Editing an antibody against an ACT domain-containing protein

The target is an ACT domain-containing protein from the Telluria group: MPIPAPPRYSGSMELHEKIFRLRVERDVATATMETVLAVLRRGGLGLHSLSMAPGRHGVDVHVRVQADAPEPLLLCRLRLCNIIGVLKIRELPSAPDRRT

The starting antibody Fv, with heavy (HC) and light (LC) chains each numbered sequentially: VH: EVQLVESGAEVKKPGASVKVSCKASGYTFTNYLMHWVRQAPGQRLEWMGWILPNGGITKYSQKFQDRVTITRDTSASTAYMELSSLRSEDTAIYYCARPPDSAYYGGVYLINYGLHYWGQGTLVTVSS VL: QSALTQPASVSGSPGQSITISCTGTSSDVDYLNFVSWFQQHPGKAPKLMLYDVSTRPSGVSSRFSGSKSGNTASLTISGLQAEDEADYYCSSKGDGQTLVFGGGTKLTVL

Co-folded model of the target and the binder:
């Protein structure tokens, strides 16, 4: 009998999280943000929060995404940076005291 | 089968403009970017810009942005590159190129920086 | 805009492995995730050998492989053959979702 992929243990219900800062082109920001949300939805990612503010070179967007494994978050970064209108992407560090 | 067929060779004088066409077949034209790349004789490849045919959004190389215009006709599945104010240095082969199939992700248009399918190239000669 | 630097030439003998480097100066932190490699024989359009660092399109020999480390991407050709003699270009994502090519590398098979 072939060995199936390992089952997920209760300990693997860890919440994995990344914060991405995107620079989005102003002229296409609405369509770009629709695409960002579509990528998150198709990737099965949890959207914890989203904020947008004007920046010097476009619209600054912070998106906090969550998953129950790290692999979807890695794919998410690669897909987000290839969305038309996403000019730049950075991953922000997690704050060490946010979970007090 | 994906095919990109470009218009024929052109001879132009300095100061003129040239418009090269790229007719696409074998795929849904509006699902993928079209890039334009040129190569002068004995020189490196130079990226000129891209267009997303759905909506007509473009990006241009800083070098060419003042002289290049990339357009499309979706009903003809054809992209166009127009270069104005031609100089002798613009003598080159001009290619259209399309990204790999993976650039279309479940109804979402992603930029892919690979160029998988190429036109045959259009020689533009600029001479007085 | 970002620049990509390649050696002007490399050479090898049939059966050997060779590596061509592509070193970037882009400020885009994801630049190296989107490196492509093109083979070009004289008088022909470029052929995509690798994209996204190491992904081979259908029909490209497994002798061609790609990697990255630091600010350098590499194309490795194993089992070098006479038909591998060509010009090789890297490309990558540039600032503002543009594209940048390297200067090219002439591979000679001795």
């Amino acid at each position: 009998m072939p060995i199936p992929a390992p089952p997920r243990y209760s300990g693997s219900m860890e919440l994995h999280e990344k914060i991405f800062r995107l620079r989005v082109e102003r002229d296409v920001a609405t369509a770009t943000m629709e695409t960002v949300l579509a990528v998150l939805r198709r990737g099965g990612l949890g959207l914890h929060s989203l904020s947008m503010a004007p920046g010097r070179h476009g619209v600054d967007v912070h998106v906090r995404v969550q998953a129950d494994a790290p692999e979807p978050l890695l794919l998410c970064r690669l897909r987000l940076c290839n969305i038309i209108g996403v000019l730049k992407i950075r991953e922000l560090p997690s704050a060490p005291d946010r979970r007090t | 089968e994906v095919q990109l067929v470009e218009s024929g060779a052109e001879v132009k004088k300095p100061g003129a403009s040239v418009k090269v066409s790229c007719k696409a077949s074998g795929y849904t034209f509006t699902n993928y970017l079209m890039h334009w790349v040129r190569q002068a004789p004995g020189q490196r490849l130079e990226w000129m810009g891209w267009i997303l045919p759905n909506g007509g959004i473009t990006k241009y190389s800083q070098k060419f942005q003042d002289r290049v215009t990339i357009t499309r006709d979706t009903s003809a599945s054809t992209a166009y590159m127009e270069l104005s104010s031609l100089r002798s240095e613009d003598t080159a082969i001009y290619y259209c190129a399309r990204p790999p199939d993976s650039a279309y992700y479940g109804g979402v248009y992603l930029i892919n920086y690979g160029l998988h399918y190429w036109g045959q190239g259009t020689l533009v000669t600029v001479s007085s | 805009q970002s620049a990509l630097t390649q050696p002007a030439s490399v050479s090898g003998s049939p059966g050997q492995s060779i590596t061509i480097s592509c070193t970037g100066t882009s400020s885009d932190v994801d630049y190296l995730n989107f490196v492509s490699w093109f083979q070009q024989h004289p008088g022909k359009a470029p052929k995509l050998m690798l994209y996204d660092v190491s992904t081979r399109p259908s029909g490209v020999s497994s002798r061609f492989s790609g990697s990255k480390s630091g600010n350098t991407a590499s194309l490795t050709i194993s089992g070098l053959q006479a038909e591998d003699e060509a010009d090789y270009y890297c490309s990558s994502k540039g600032d503002g979702q543009t594209l940048v090519f390297g200067g090219g590398t002439k591979l000679t098979v001795l």

All structures and outcomes here come from computation rather than measurement.

Trial 1. What do HC p.Tyr105Ile in CDR-H3 and LC p.Asp30Ala in CDR-L1 do?

Prediction: The pair scores below the starting design, which is kept. HC Tyr105 originally lies against target Arg42 and Arg79 and hydrogen-bonds to the latter, while LC Asp30 forms a salt bridge with target Arg77 and touches Cys81. The variant cannot be placed reliably, perhaps because neither new side chain offers arginine a polar partner.

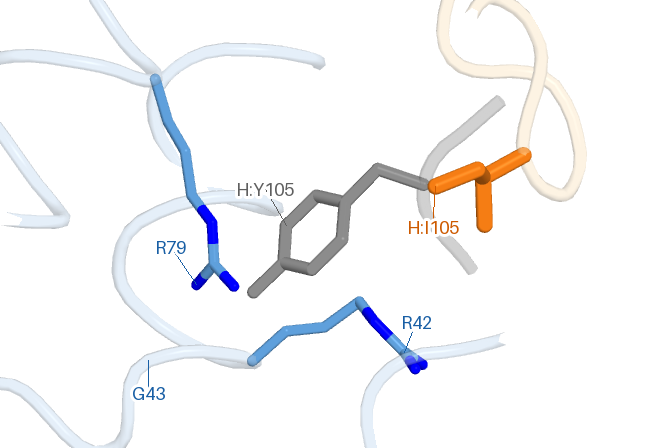
HC p.Tyr105Ile, old side chain gray and new orange, with target Arg42, Gly43 and Arg79 in blue. Throughout, dashed lines are the polar contacts of just the one model drawn; the description keeps to bonds found in a majority of the models.

Trial 2. How do HC p.Ile57Leu in CDR-H2 and HC p.Gly106Asp in CDR-H3 fare?

Prediction: They are favored, and both are carried forward. HC Ile57 only grazes target Ile84, whereas leucine rests against target Glu25 and Val28. HC Asp106 replaces glycine's backbone hydrogen bond to target Arg42 with a salt bridge. Elsewhere, HC Leu33 and Tyr109 gain contacts with target Ile84, while HC Tyr105 leaves target Arg79. Charge pairing and closer packing may both help.

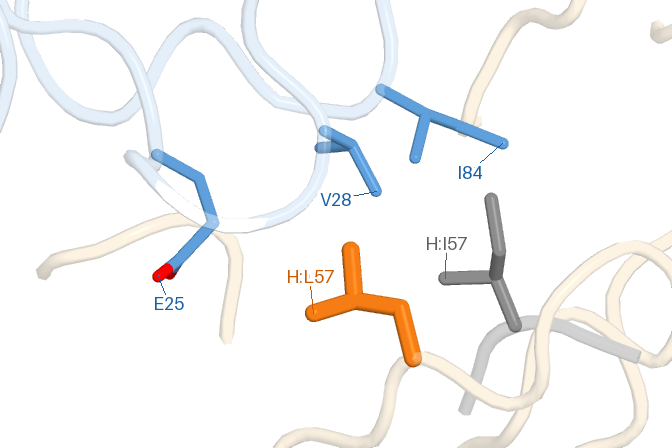
HC p.Ile57Leu with target Glu25, Val28 and Ile84.

Trial 3. What follows from HC p.Leu33Val in CDR-H1 with HC p.Ile111Gln in CDR-H3?

Prediction: This scores below the best design so far. Both positions give up their packing against target Ile84, although HC residue 111 keeps its backbone hydrogen bond to target Asn82. A shorter side chain and a polar one probably cover that isoleucine less well.

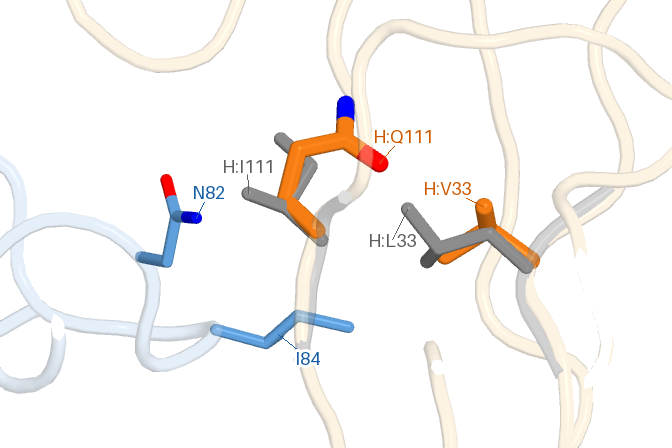
HC p.Ile111Gln and p.Leu33Val with target Asn82 and Ile84.

Trial 4. What about HC p.Leu52Val in CDR-H2 with HC p.Ile111Phe?

Prediction: The calculation disfavors them. HC Val52 scarcely reaches target Ile84, which leucine contacts. HC Phe111 packs against target Asn82 as well as Ile84, but nearby hydrogen bonds disappear, as does the salt bridge from HC Lys59 to target Glu25. Lost reach, added bulk or both could be responsible.

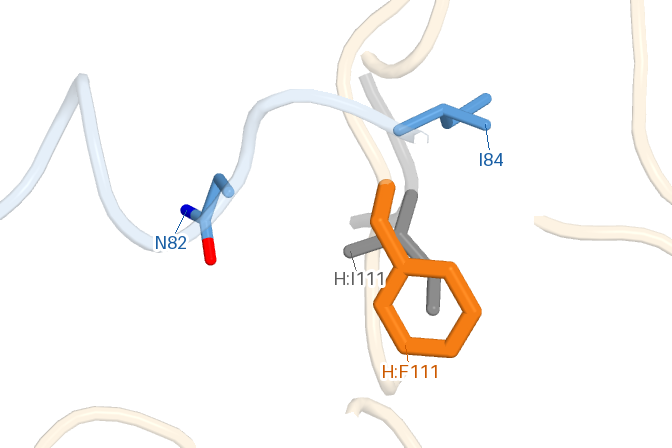
HC p.Ile111Phe with target Asn82 and Ile84.

Trial 5. How does the design respond to HC p.Tyr105Gly with LC p.Asn33Asp in CDR-L1?

Prediction: The combination is deleterious. Glycine removes the HC Tyr105 ring from target Arg42, and the neighboring HC Asp106 salt bridge goes too. LC residue 33 largely withdraws from target Leu78, a nonpolar residue that may be a poor neighbor for a charge.

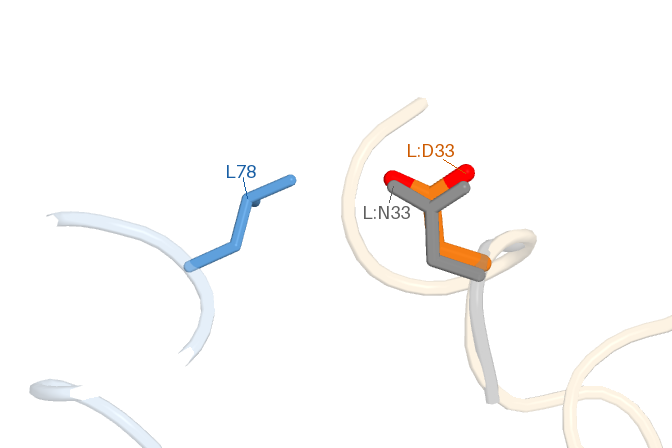
LC p.Asn33Asp with target Leu78, the old binder overlaid on the new pose.

Trial 6. What does HC p.Tyr113Ser in CDR-H3 do alone?

Prediction: It scores below the best design so far. The tyrosine only brushes target Asn82, and serine makes no consistent contact. Yet HC Leu110 loses target Ile83, and LC Lys93 and Gln97 lose contacts with target Cys81, suggesting that the ring supports the surrounding loops.

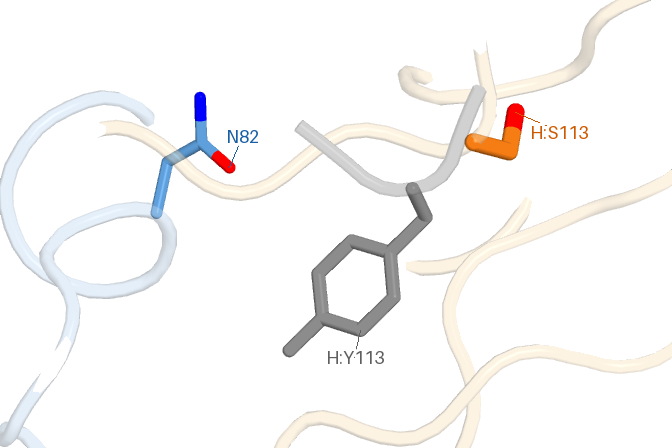
HC p.Tyr113Ser with target Asn82.

Trial 7. What happens with HC p.Leu57Val and LC p.Asp30Arg?

Prediction: They are strongly disfavored, and no dependable complex emerges. Arginine puts a positive charge where LC Asp30 pairs with target Arg77, so repulsion is plausible. Valine also shortens the side chain that reaches target Glu25 and Val28.

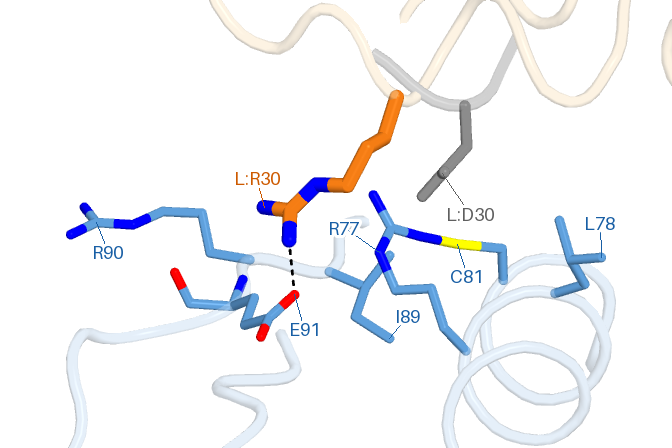
LC p.Asp30Arg with target residues including Arg77, Leu78 and Cys81.

Trial 8. How does HC p.Tyr105His compare?

Prediction: It is about neutral, and tyrosine stays. Histidine only skims target Arg42, against which tyrosine packs. Close packing here therefore seems dispensable, at least while a modest ring remains.

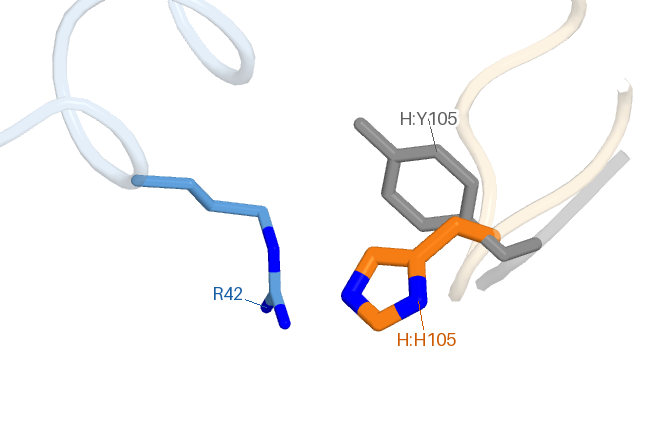
HC p.Tyr105His with target Arg42.

Trial 9. What comes of HC p.Leu110His in CDR-H3 with LC p.Asn33Val?

Prediction: The pair scores far below the best design so far. Beforehand, HC Leu110 sits against target Asn82 and Ile83, and LC Asn33 against target Leu78. A polar ring may suit the leucine's site poorly, but the new arrangement is too uncertain to reveal a cause.

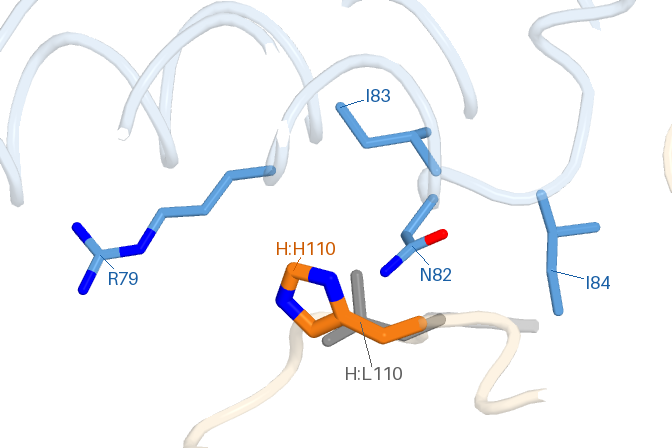
HC p.Leu110His with target Arg79, Asn82, Ile83 and Ile84.

Trial 10. What is the effect of HC p.Leu110Tyr with LC p.Asp30Glu?

Prediction: It is deleterious. HC Tyr110 keeps target Asn82 but loses Ile83. LC Glu30 preserves the salt bridge to target Arg77 but no longer touches Cys81. With charge conserved, the shape of these larger side chains is the likelier problem.

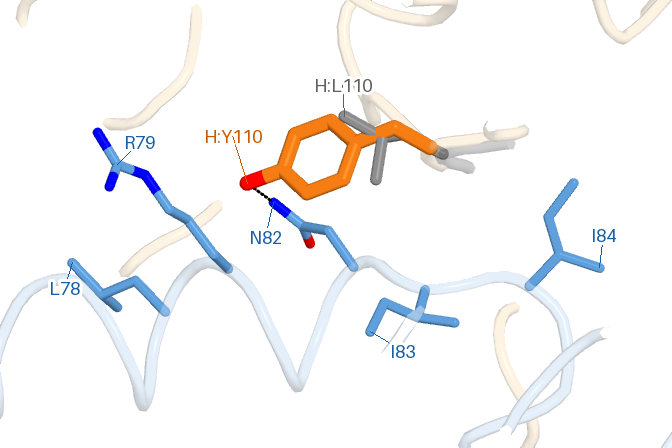
HC p.Leu110Tyr with target residues including Asn82 and Ile83.

Trial 11. How does HC p.Tyr105Trp fare?

Prediction: It is disfavored. Tryptophan still lies against target Arg42, but HC Leu57 loses target Glu25 and Val28, and HC Tyr109 loses its backbone hydrogen bond to target Ile84. The larger ring may keep its own contact at the expense of the wider fit.

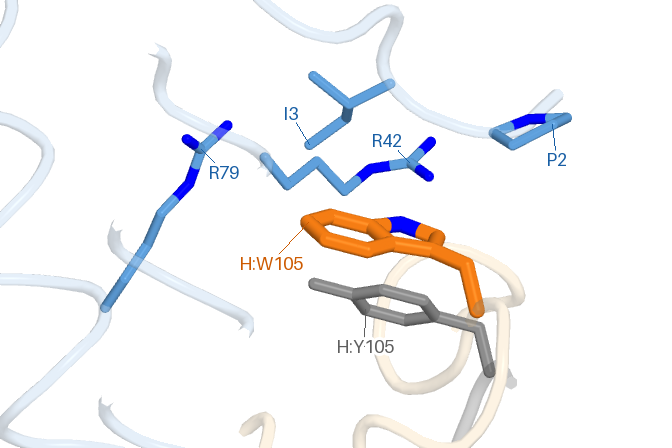
HC p.Tyr105Trp with target Pro2, Ile3, Arg42 and Arg79.

Trial 12. What do HC p.Tyr113Leu and the CDR-L1 edit LC p.Phe34Lys do together?

Prediction: They are strongly deleterious, leaving the antibody's placement uncertain. LC Phe34 normally covers target Cys81 and Asn82, and HC Tyr113 lightly touches the latter. Removing both rings and adding a charge may dismantle the surface that receives this part of the target.

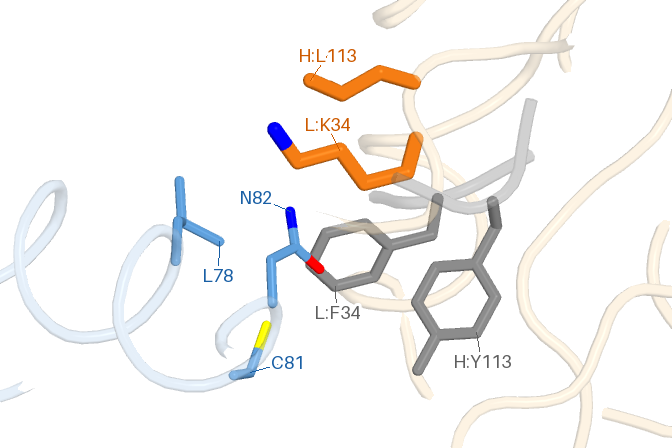
LC p.Phe34Lys and HC p.Tyr113Leu with target Leu78, Cys81 and Asn82.

Trial 13. What about HC p.Tyr109Gly and HC p.Leu110Ala, neighbors in CDR-H3?

Prediction: They score far below the best design so far, with no trustworthy pose. HC Tyr109 otherwise meets target Ile84 through packing and a backbone hydrogen bond, beside HC Leu110 on target Asn82 and Ile83. Trimming both removes nonpolar surface, and glycine may also loosen the loop.

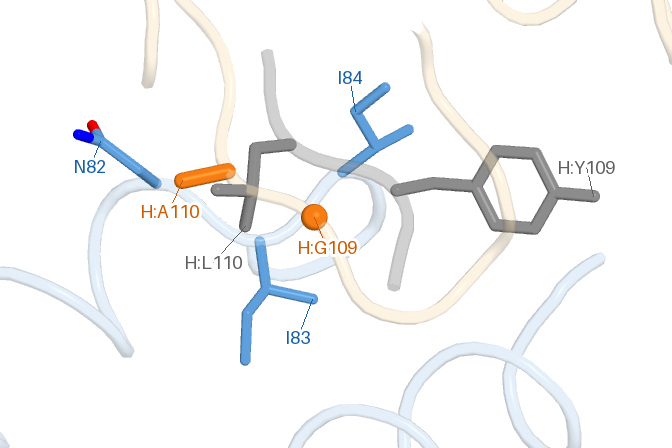
HC p.Tyr109Gly and p.Leu110Ala with target Asn82, Ile83 and Ile84.

Trial 14. What does HC p.Ile111Val do alone?

Prediction: It is beneficial and is carried forward. Like isoleucine, valine packs against target Ile84 and shares a backbone hydrogen bond with target Asn82. These unchanged contacts do not explain the gain, though a smaller nonpolar side chain may fit more easily.

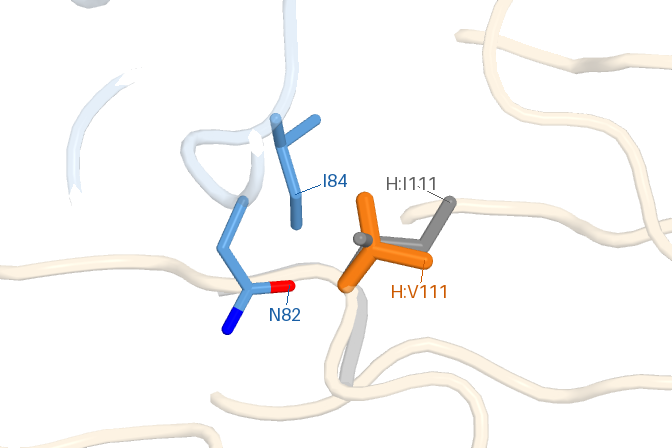
HC p.Ile111Val with target Asn82 and Ile84.

Trial 15. How does the design respond to HC p.Val108Tyr in CDR-H3?

Prediction: The edit is strongly disfavored and is not kept. Tyrosine adds target Ala38 to valine's contact with target Thr35, and LC Lys93 and Gln97 also gain contacts. However, HC Leu52 loses target Ile84, HC Leu57 loses target Glu25, and the backbone bond from HC Tyr109 to target Ile84 breaks. Accommodating the ring seems to disturb the fit elsewhere.

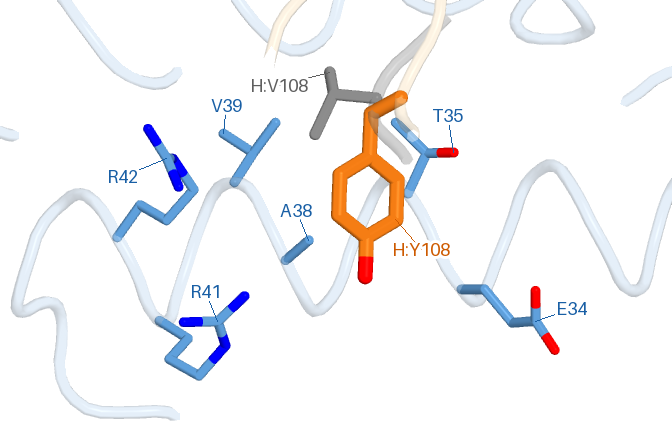
HC p.Val108Tyr with target residues including Thr35, Ala38, Val39 and Arg42.

Trial 16. What follows from HC p.Leu33Phe with HC p.Val108Tyr?

Prediction: The pair scores above the best design so far, and both edits are kept. HC Tyr108 now lies along a target helix at Thr35, Ala38, Val39 and Arg42, and HC Tyr109 also reaches target Val39. HC Phe33 retains target Ile84, where HC Trp50 and Leu57 replace HC Leu52, with HC Leu57 leaving target Glu25 and Val28. Only HC Phe33 distinguishes this from the previous trial, so it helps in the presence of HC Tyr108, perhaps by reorganizing the packing around target Ile84. Its effect alone is untested.

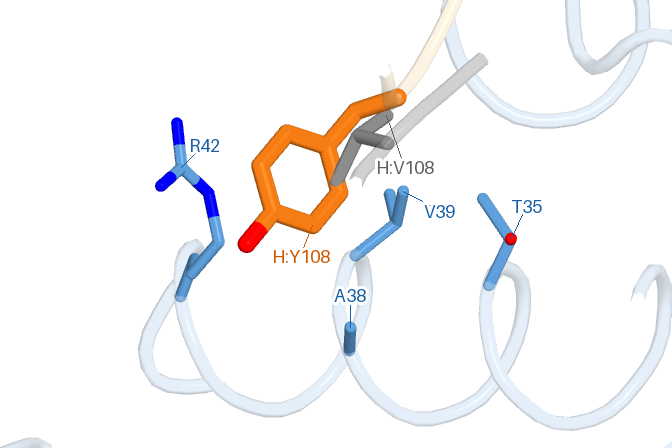
HC p.Val108Tyr with target Thr35, Ala38, Val39 and Arg42.

Trial 17. What happens when HC p.Leu57Ile and HC p.Asp106Gly restore two starting residues?

Prediction: The reversal is strongly deleterious. HC Ile57 hardly meets target Ile84, and glycine gives up the salt bridge to target Arg42. The antibody shifts, bringing HC Tyr105 onto target Arg42 and Arg79 while HC Tyr108 and Tyr109 lose target Val39. The leucine and aspartate appear to hold the orientation, though their separate shares remain unknown.

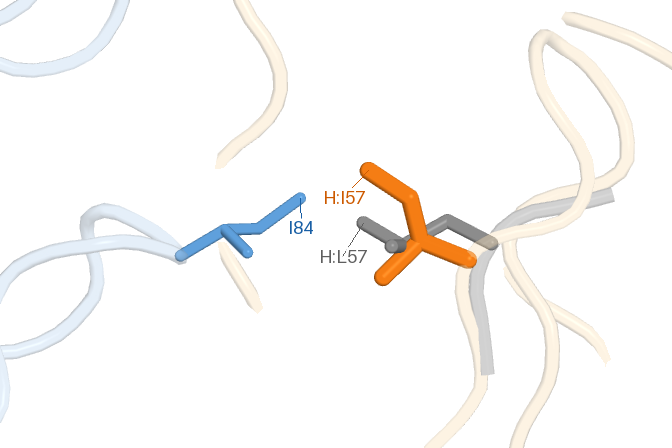
HC p.Leu57Ile with target Ile84.

The best design overall comes from trial 16 and scores far above the start in the calculation. It carries HC p.Leu33Phe, p.Ile57Leu, p.Gly106Asp, p.Val108Tyr and p.Ile111Val, with LC unchanged.

Its sequence: VH: EVQLVESGAEVKKPGASVKVSCKASGYTFTNYFMHWVRQAPGQRLEWMGWILPNGGLTKYSQKFQDRVTITRDTSASTAYMELSSLRSEDTAIYYCARPPDSAYYDGYYLVNYGLHYWGQGTLVTVSS VL: QSALTQPASVSGSPGQSITISCTGTSSDVDYLNFVSWFQQHPGKAPKLMLYDVSTRPSGVSSRFSGSKSGNTASLTISGLQAEDEADYYCSSKGDGQTLVFGGGTKLTVL

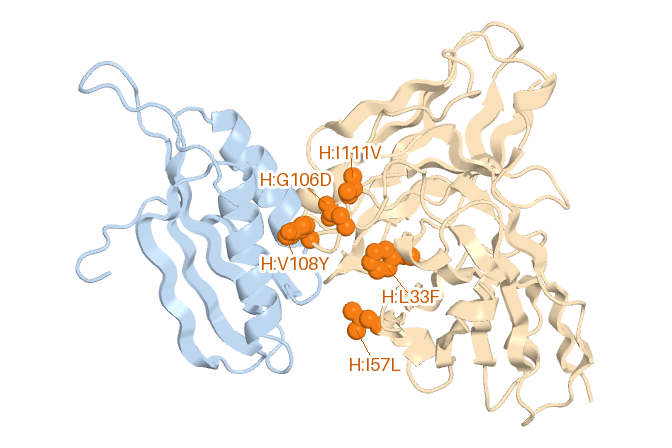
The final complex, with the target pale blue, the binder pale orange and side chains that differ from the start as orange spheres.

What does this target want from a binder? The predictions favor nonpolar cover for target loop residue Ile84, supplied in the confidently modelled final interface chiefly by HC Phe33, Trp50, Leu57, Tyr105 and Leu110. Hydrogen bonds surround it: the HC Leu110 backbone and HC Tyr113 engage target Asn82, LC Gln97 reaches the target backbone at Cys81, Ile83 and Val86, and LC Gly96 pairs with the backbone of target Leu87.

Along the target helices, the predictions favor aromatic rings: HC Tyr108 between target Thr35 and Arg42, HC Tyr109 at target Val39 and Arg79, and LC Phe34, beside uncharged LC Asn33, at target Leu78. They also favor complementary charges, pairing HC Asp106 with target Arg42, LC Asp30 with target Arg77, LC Asp95 with target Lys88, and HC Lys59 with target Glu25. Compact valine is preferred at HC 111.

Single edits argue against tryptophan at HC 105, serine at HC 113, and tyrosine at HC 108 without HC Phe33. Paired edits, where blame is less certain, argue against replacing LC Asp30, LC Phe34 or HC Leu110, and against shortening the side chains at HC 33, 52, 57 and 109.